Student: What surface does this nanobody cover on its target, a recombinase family protein from Bacillota?

The target sequence is MKKKLKAWIFCRVAPHSPTSLLTFQKEQLEEIAEACNMEVVGTTQVISDGKWLNGFEIKSLLIQIRRKKFDILLINSPYRISIYPDVYEEFETICRLYNVKVLTYMDYISK

The starting nanobody is QVQLVESGGGSVQPGGSLRLSCVVSGYGVTVILAGWFRQVPGKGLEWVSGIDAEDGDTYYADSVKGRFTISQDNAKNTVYLQMNSLKPEDTAMYYCAAFAFDYRTKIVQRYWGKGTQVTVSS

Predicted structure:
Amino acid sequence: MKKKLKAWIFCRVAPHSPTSLLTFQKEQLEEIAEACNMEVVGTTQVISDGKWLNGFEIKSLLIQIRRKKFDILLINSPYRISIYPDVYEEFETICRLYNVKVLTYMDYISK
Amino acid sequence: QVQLVESGGGSVQPGGSLRLSCVVSGYGVTVILAGWFRQVPGKGLEWVSGIDAEDGDTYYADSVKGRFTISQDNAKNTVYLQMNSLKPEDTAMYYCAAFAFDYRTKIVQRYWGKGTQVTVSS
Repeated sequence: MKKKLKAWIFCRVAPHSPTSLLTFQKEQLEEIAEACNMEVVGTTQVISDGKWLNGFEIKSLLIQIRRKKFDILLINSPYRISIYPDVYEEFETICRLYNVKVLTYMDYISK
Repeated sequence: QVQLVESGGGSVQPGGSLRLSCVVSGYGVTVILAGWFRQVPGKGLEWVSGIDAEDGDTYYADSVKGRFTISQDNAKNTVYLQMNSLKPEDTAMYYCAAFAFDYRTKIVQRYWGKGTQVTVSS
């Protein structure tokens, strides 16, 4: 019996953005999970300017990655994790160490 | 609904101590990461400390390492910040924050308390 991969969705919008944009990101990523036959086991939603105050938001997600709560992290783009590319690359390296694959919406639509 | 309520703020002299408490309440939620932020009027939020709610691992900003200790009592759903050797620059509004997983919606989001004032002055 083949087990479904477990997916976690991460959404972020800037302060003062309509909260419907969090729902829009979540719905887009749920479409990917459904198309790829993944089980969505949770969603993290953050309102932040993407500069991360000492990485508190990243720490909460890293705790779950370290505990292998899911196999796939679904995000719209690397910018949702960090506006700084080198911080994102470090984050993705950590994901790889714990066997969590990061899949972006752009990766999916670019086939 | 998740609520965070801080207490324990007040005024102390430099070198003094205070213990802040944050009671986390809400049906059907599990805290993943809790912590403290602070804000001086007219300035941005500064992260102070965090605790992994499951294994108790702790994290501190460099400015408070060795002086502040974060802890938790899961039976009381409470997070503490013991602040020792307080300095005037520690004067700020202190906010409890937590990322918590809601089992019904399967959503994790950040929740904030209303804040408690800490004033360190002669």

Tutor: It covers a helix bearing hydrophobic and charged side chains, plus neighbouring strands and a loop. All structures and outcomes here are computed, not measured. Numbering runs sequentially along each chain, without an antibody scheme, and each trial is compared with the best design so far.

Student: The binder's Asp52, in CDR2, touches target Ile63 and forms a salt bridge with Arg67. Does Asp52→Arg send binding up, down, or leave it flat?

Tutor: Sharply down, the prediction says, with no reliable pose. A long, positive side chain probably crowds this spot and repels Arg67.

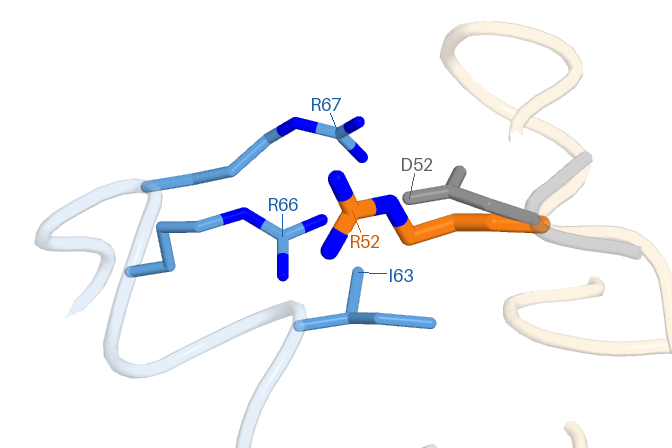
Asp52→Arg overlaid on the earlier pose near target Ile63, Arg66 and Arg67, with the old side chain gray, the new orange and target residues blue. Only one of the repeated predictions is pictured each time, with dashes for its possible hydrogen bonds; the discussion ignores those that don't recur across predictions.

Student: Binder Glu54 also touches and pairs with target Arg67. Is Glu54→Met likely to make the binder stickier?

Tutor: No, likely unchanged. Methionine still rests against Arg67, so this salt bridge seems dispensable.

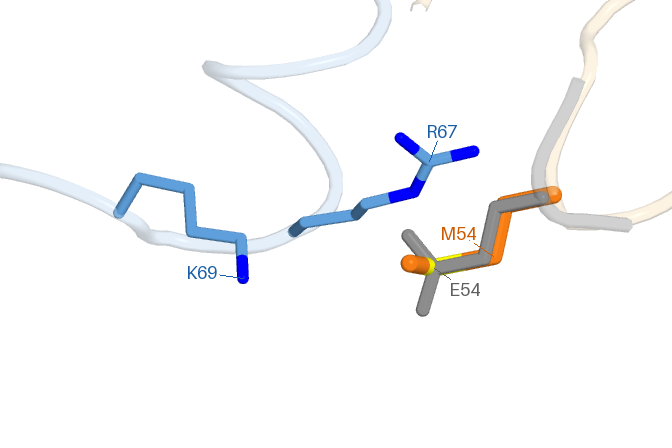
Glu54→Met beside target Arg67 and Lys69.

Student: Binder Ile32 touches target Ser60, Ile63 and Gln64, Asp52 pairs with Arg67, and binder Asp57 has no steady partner. Should I worry about Ile32→Phe + Asp52→Tyr + Asp57→Asn?

Tutor: Yes, predicted binding worsens greatly, and no convincing pose emerges. Two new rings may crowd the helix, but this trial cannot separate the substitutions.

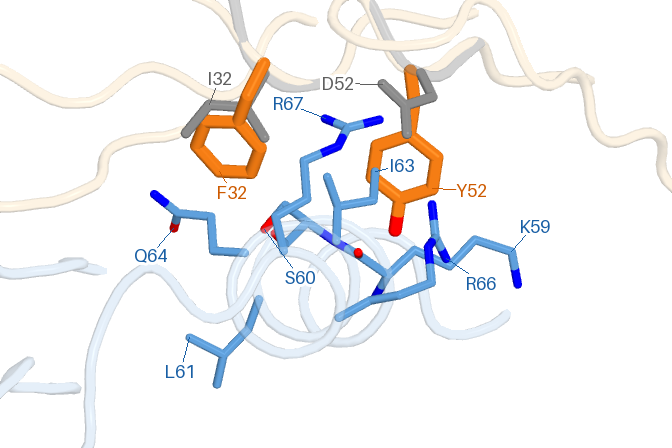
Ile32→Phe and Asp52→Tyr overlaid on the earlier pose near target Ser60, Ile63 and Arg67.

Student: Binder Tyr59 touches target Lys59, and Ile107 touches Gln45. Binder Val108 contacts Trp8 and Thr44, with backbone hydrogen bonds to Thr43 and Gln45. Would you keep Tyr59→Trp + Ile107→Asn + Val108→Leu?

Tutor: Drop it; modelled binding suffers badly. Trp59 still meets target Lys59, but Asn107 only grazes Thr43, and Leu108 touches Trp8 and Ser60 while losing the Gln45 bond. Binder Lys106 gains Val41, and Ile32 loses Ser60 and Gln64. Together they may disturb CDR3's pairing with the target strand.

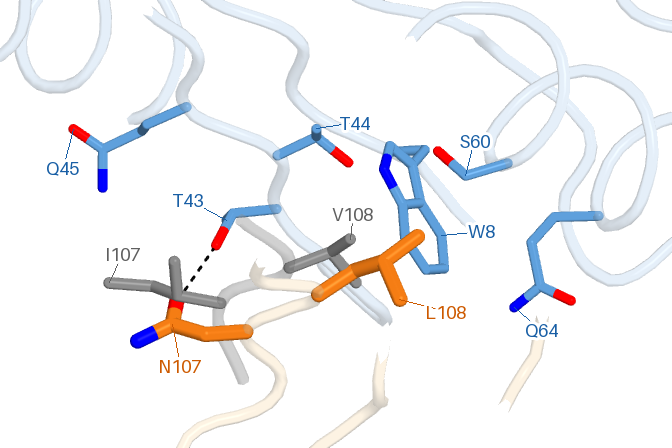
Val108→Leu and Ile107→Asn near target Trp8, Thr43 and Gln45.

Student: And Ile107→Lys alone, at the residue lying against target Gln45: up, down, or flat?

Tutor: Far down in the prediction, without a dependable pose. Branched, hydrophobic isoleucine favors strands and may steady this pairing better than lysine or asparagine.

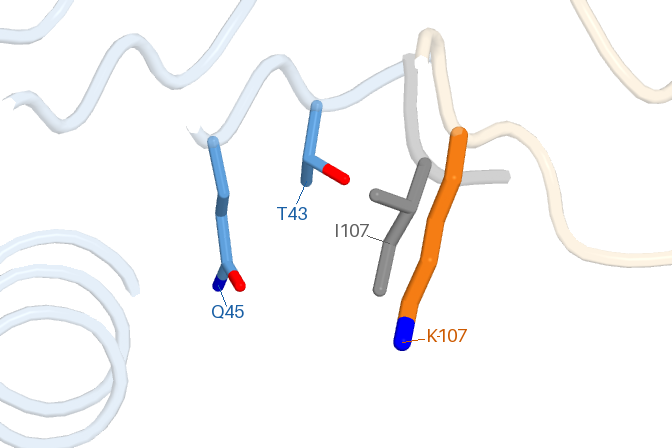
Ile107→Lys beside target Thr43 and Gln45.

Student: Is Asp52→Tyr alone, replacing the contacts with target Ile63 and Arg67, likely to be stickier?

Tutor: No, likely far less sticky, and the pose is uncertain. It suffices to sink the design without its earlier companions. Like arginine, tyrosine adds bulk and removes the negative charge, and either could matter.

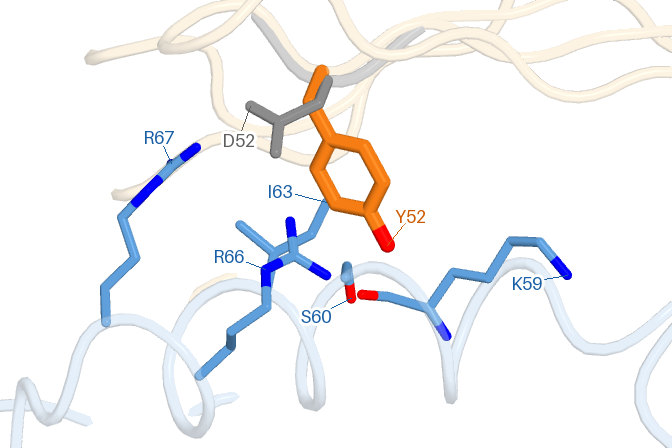
Asp52→Tyr overlaid on the earlier pose near target Ile63, Arg66 and Arg67.

Student: Binder Asp55 also forms a salt bridge with target Arg67. Should I fear Asp55→Ala?

Tutor: No, it seems to leave predicted binding alone. Alanine hardly reaches Arg67, but the binder's Asp52 and Glu54 presumably cover that charge.

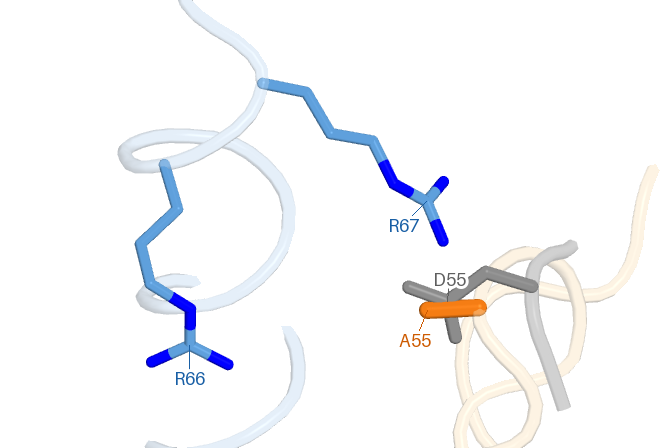
Asp55→Ala near target Arg66 and Arg67.

Student: Binder Tyr103 has no steady contact, Lys106 bonds backbone to backbone with target Thr43, and Arg110 touches and forms a salt bridge with target Glu57. Keep or drop Tyr103→His + Lys106→Arg + Arg110→Gln?

Tutor: Keep it; predicted binding improves, making this the best design so far. His103 has no steady partner, Arg106 retains Thr43 and adds a hydrogen bond to target Val40's backbone, and Gln110 trades Glu57 for Phe56. Either new contact might help, but none of the three is tested alone.

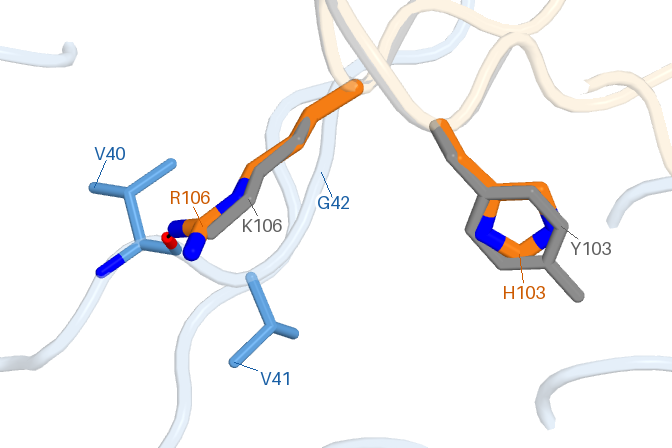
Lys106→Arg and Tyr103→His near target Val40, Val41 and Gly42.

Student: Binder Ala53 has no lasting target contact. Up, down, or flat for Ala53→Pro?

Tutor: Flat, as modelled. Proline finds no partner either, and the loop apparently tolerates its rigidity.

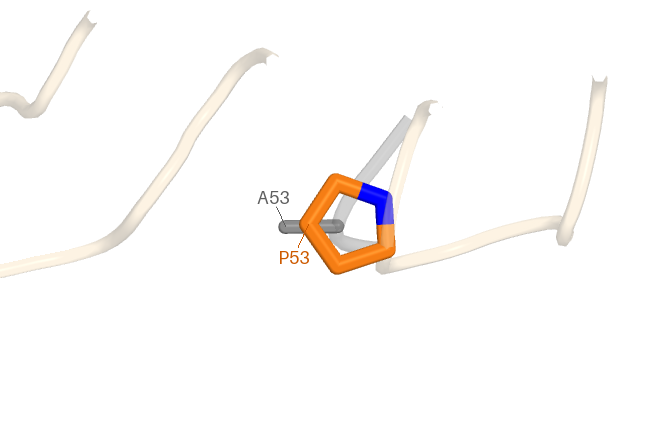
Ala53→Pro, with no target residue close enough to draw.

Student: Binder Ala34 only brushes target Phe56. Would Ala34→Ile be stickier?

Tutor: No, likely about the same. Isoleucine also just brushes the ring, so its bulk probably points elsewhere.

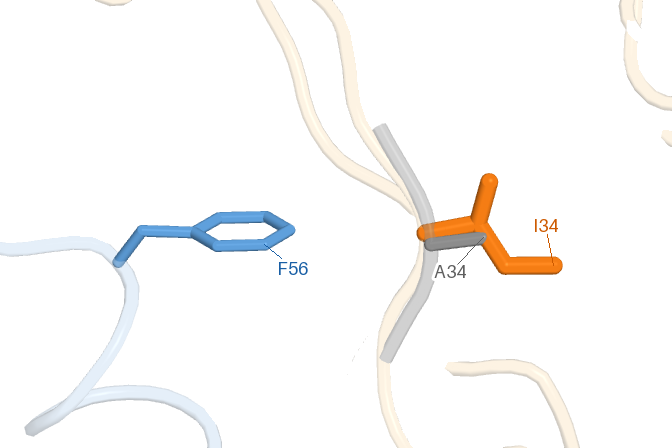
Ala34→Ile near target Phe56.

Student: Binder Leu33 sits against target Phe56, Lys59, Ser60 and Ile63. I'm worried Leu33→Ser might wreck binding. Should I be?

Tutor: Yes, binding is predicted to worsen. Serine keeps Phe56 and hydrogen-bonds to Ser60, but loses Lys59 and Ile63. Binder Ile32 also loses Ser60, and Ala97 loses Phe56. One polar bond apparently cannot replace leucine's broad hydrophobic cover.

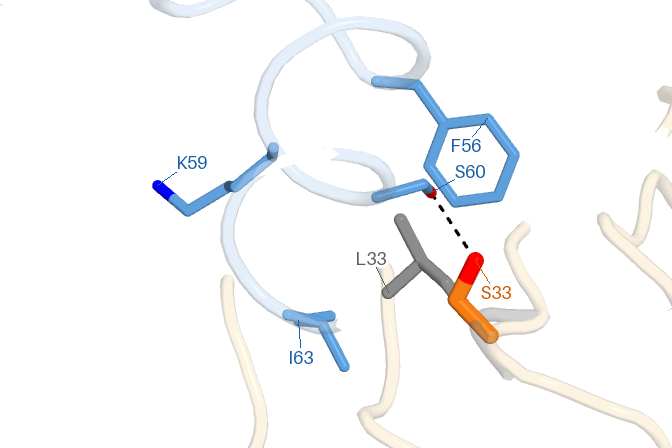
Leu33→Ser against target Phe56, Lys59, Ser60 and Ile63.

Student: Binder Gly35 just grazes target Phe56. Would you keep Gly35→Ala?

Tutor: Drop it; computed binding suffers greatly. Alanine does press against Phe56, so a gained contact can mislead. The ring may need the room glycine leaves.

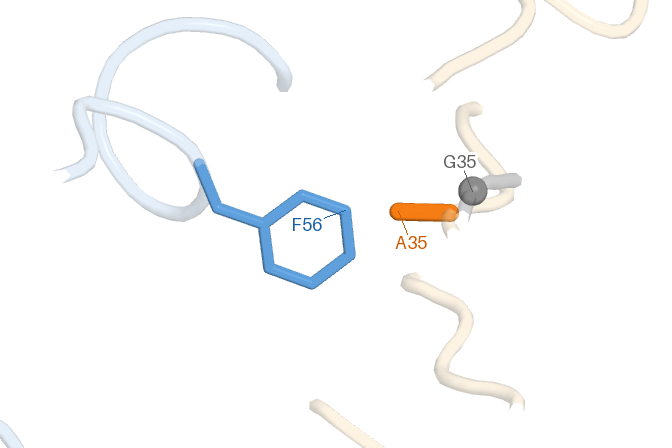
Gly35→Ala beside target Phe56.

Student: Binder Leu33 covers the helix, Asp52 touches Ile63 and now pairs with both Arg66 and Arg67, and Arg106 bonds to target Val40 and Thr43. Which way does Leu33→Val + Asp52→Gly + Arg106→Thr move binding?

Tutor: Down, by prediction. Val33 loses Ile63, Gly52 scarcely touches it and has no salt bridges, and Thr106 keeps only the Thr43 bond. Binder Ile32 loses Gln64 too. Thinner cover of the helix may be responsible, though no single substitution can be blamed.

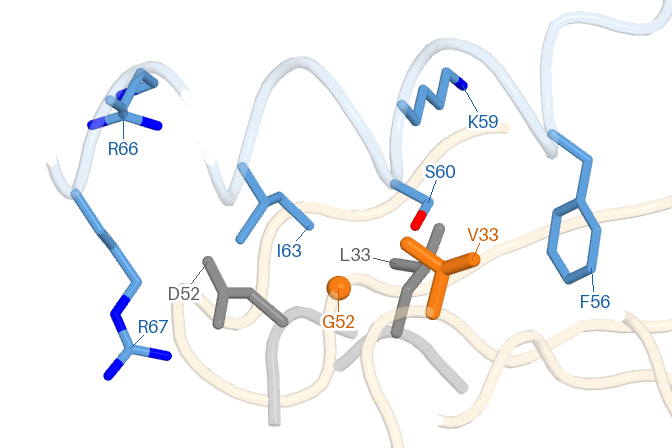
Leu33→Val and Asp52→Gly near target Phe56, Ile63, Arg66 and Arg67.

Student: Binder Asp57 lacks a steady partner. Is Asp57→Tyr likely to be stickier?

Tutor: Yes, likely stickier, and it becomes the best design so far. Tyr57 makes no steady contact itself, but target Arg66 now hydrogen-bonds with binder Tyr59 and no longer pairs with Asp52. The benefit may be indirect, through a rearrangement around CDR2.

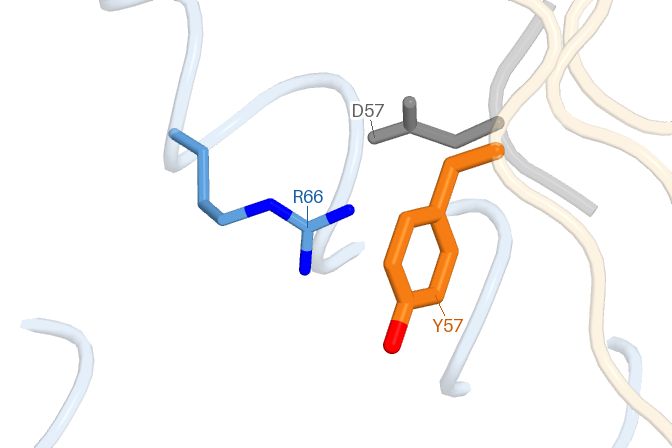
Asp57→Tyr near target Arg66.

Student: Binder Phe99 contacts target Val46, Phe56, Glu57 and Ser60. Should Phe99→Met worry me?

Tutor: No, it should enhance modelled binding, and it carries forward in the best design so far. Methionine keeps all but Val46. The contacts don't explain the gain, though a flexible chain may fit more comfortably than a rigid ring.

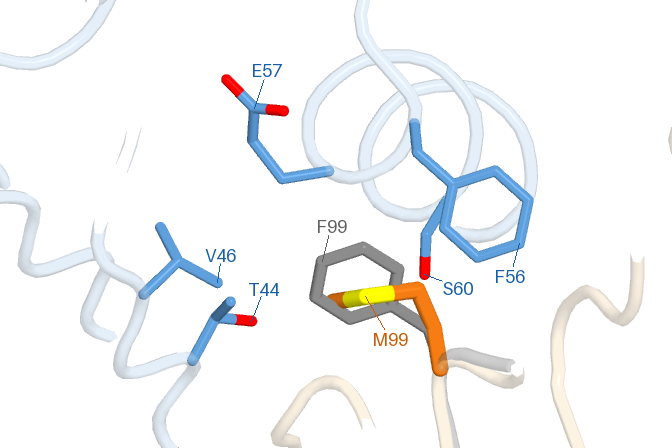
Phe99→Met among target Val46, Phe56, Glu57 and Ser60.

Student: Binder Ile32 touches target Ser60, Ile63 and Gln64, Phe101 touches Trp8, and Val108 meets Trp8 and Thr44 while pairing with the strand. Keep or drop Ile32→Thr + Phe101→Leu + Val108→Glu?

Tutor: Drop it; predicted binding falls steeply. Thr32 retains only Ser60, while Leu101 and Glu108 still touch Trp8. Glu108 keeps the backbone bonds and adds hydrogen bonds to Thr44 and Ser60. These may not repay burying a charge and losing hydrophobic contact, but the individual effects are unresolved.

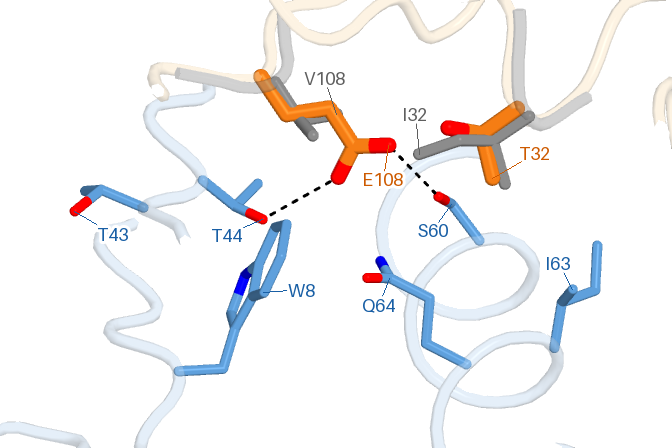
Val108→Glu and Ile32→Thr near target Trp8, Thr44, Ser60 and Ile63.

Student: Binder Phe101 rests on target Trp8. Up, down, or flat for Phe101→Asp?

Tutor: Down, the model says. Aspartate makes no steady contact, probably because a short, charged group prefers water to tryptophan's ring.

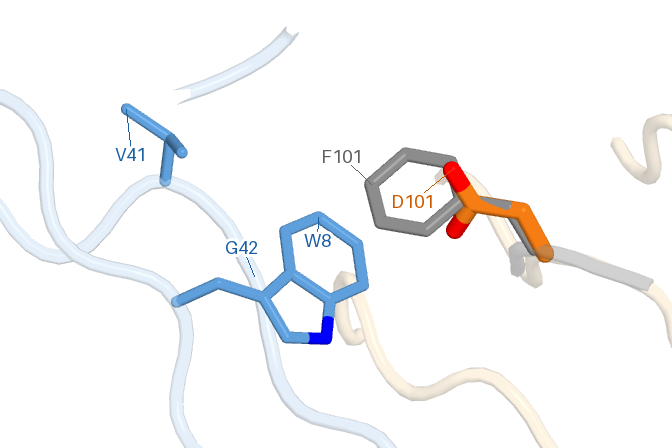
Phe101→Asp near target Trp8, Val41 and Gly42.

Student: Would Asp55→Ser, at that salt bridge with target Arg67, be stickier?

Tutor: No, likely unchanged. Serine, like alanine, hardly touches Arg67, again suggesting this bridge is spare.

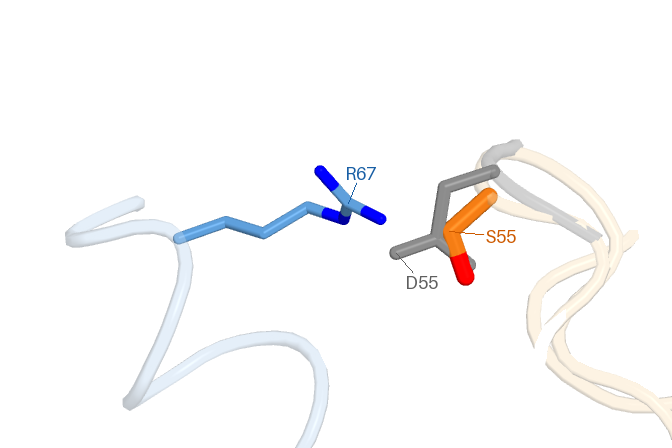
Asp55→Ser beside target Arg67.

Student: Which design is best overall?

Tutor: The one carrying Asp57→Tyr + Phe99→Met + Tyr103→His + Lys106→Arg + Arg110→Gln. It has a confident pose and is predicted to bind far better than the start, although Arg106's bond to target Val40 is absent from its final model.

Its sequence is QVQLVESGGGSVQPGGSLRLSCVVSGYGVTVILAGWFRQVPGKGLEWVSGIDAEDGYTYYADSVKGRFTISQDNAKNTVYLQMNSLKPEDTAMYYCAAMAFDHRTRIVQQYWGKGTQVTVSS

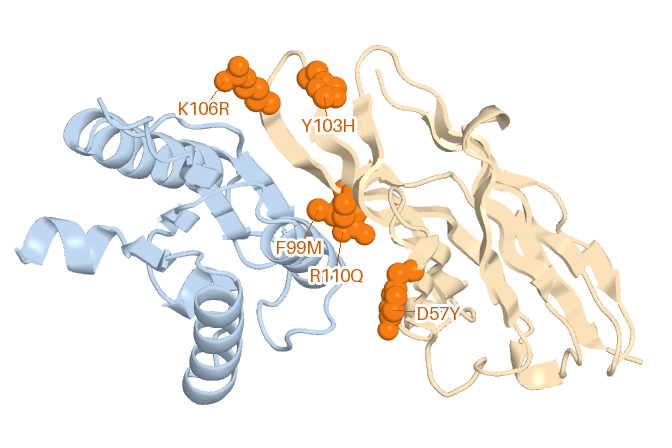
The final complex, target pale blue and binder pale orange, with side chains that differ from the start as orange spheres.

Student: So what does this target want from a binder?

Tutor: The predictions favor close, uncrowded hydrophobic cover of its helix around Phe56 and Ile63: leucine at binder position 33, methionine at 99, glycine at 35 and probably isoleucine at 32. Along the target's strands, they favor isoleucine at 107, probably valine at 108 with its backbone bonds to Thr43 and Gln45, and a hydrophobic residue at 101 against Trp8.

Facing target Arg67, they favor aspartate at binder position 52, while the acids at 54 and 55 are individually replaceable. Tyrosine at 57 appears to help indirectly, and His103, Arg106 and Gln110 are supported only as a group. Avoid bulky or positive residues at 52, even a methyl group at 35, and polar replacements at 33, 101 or 107.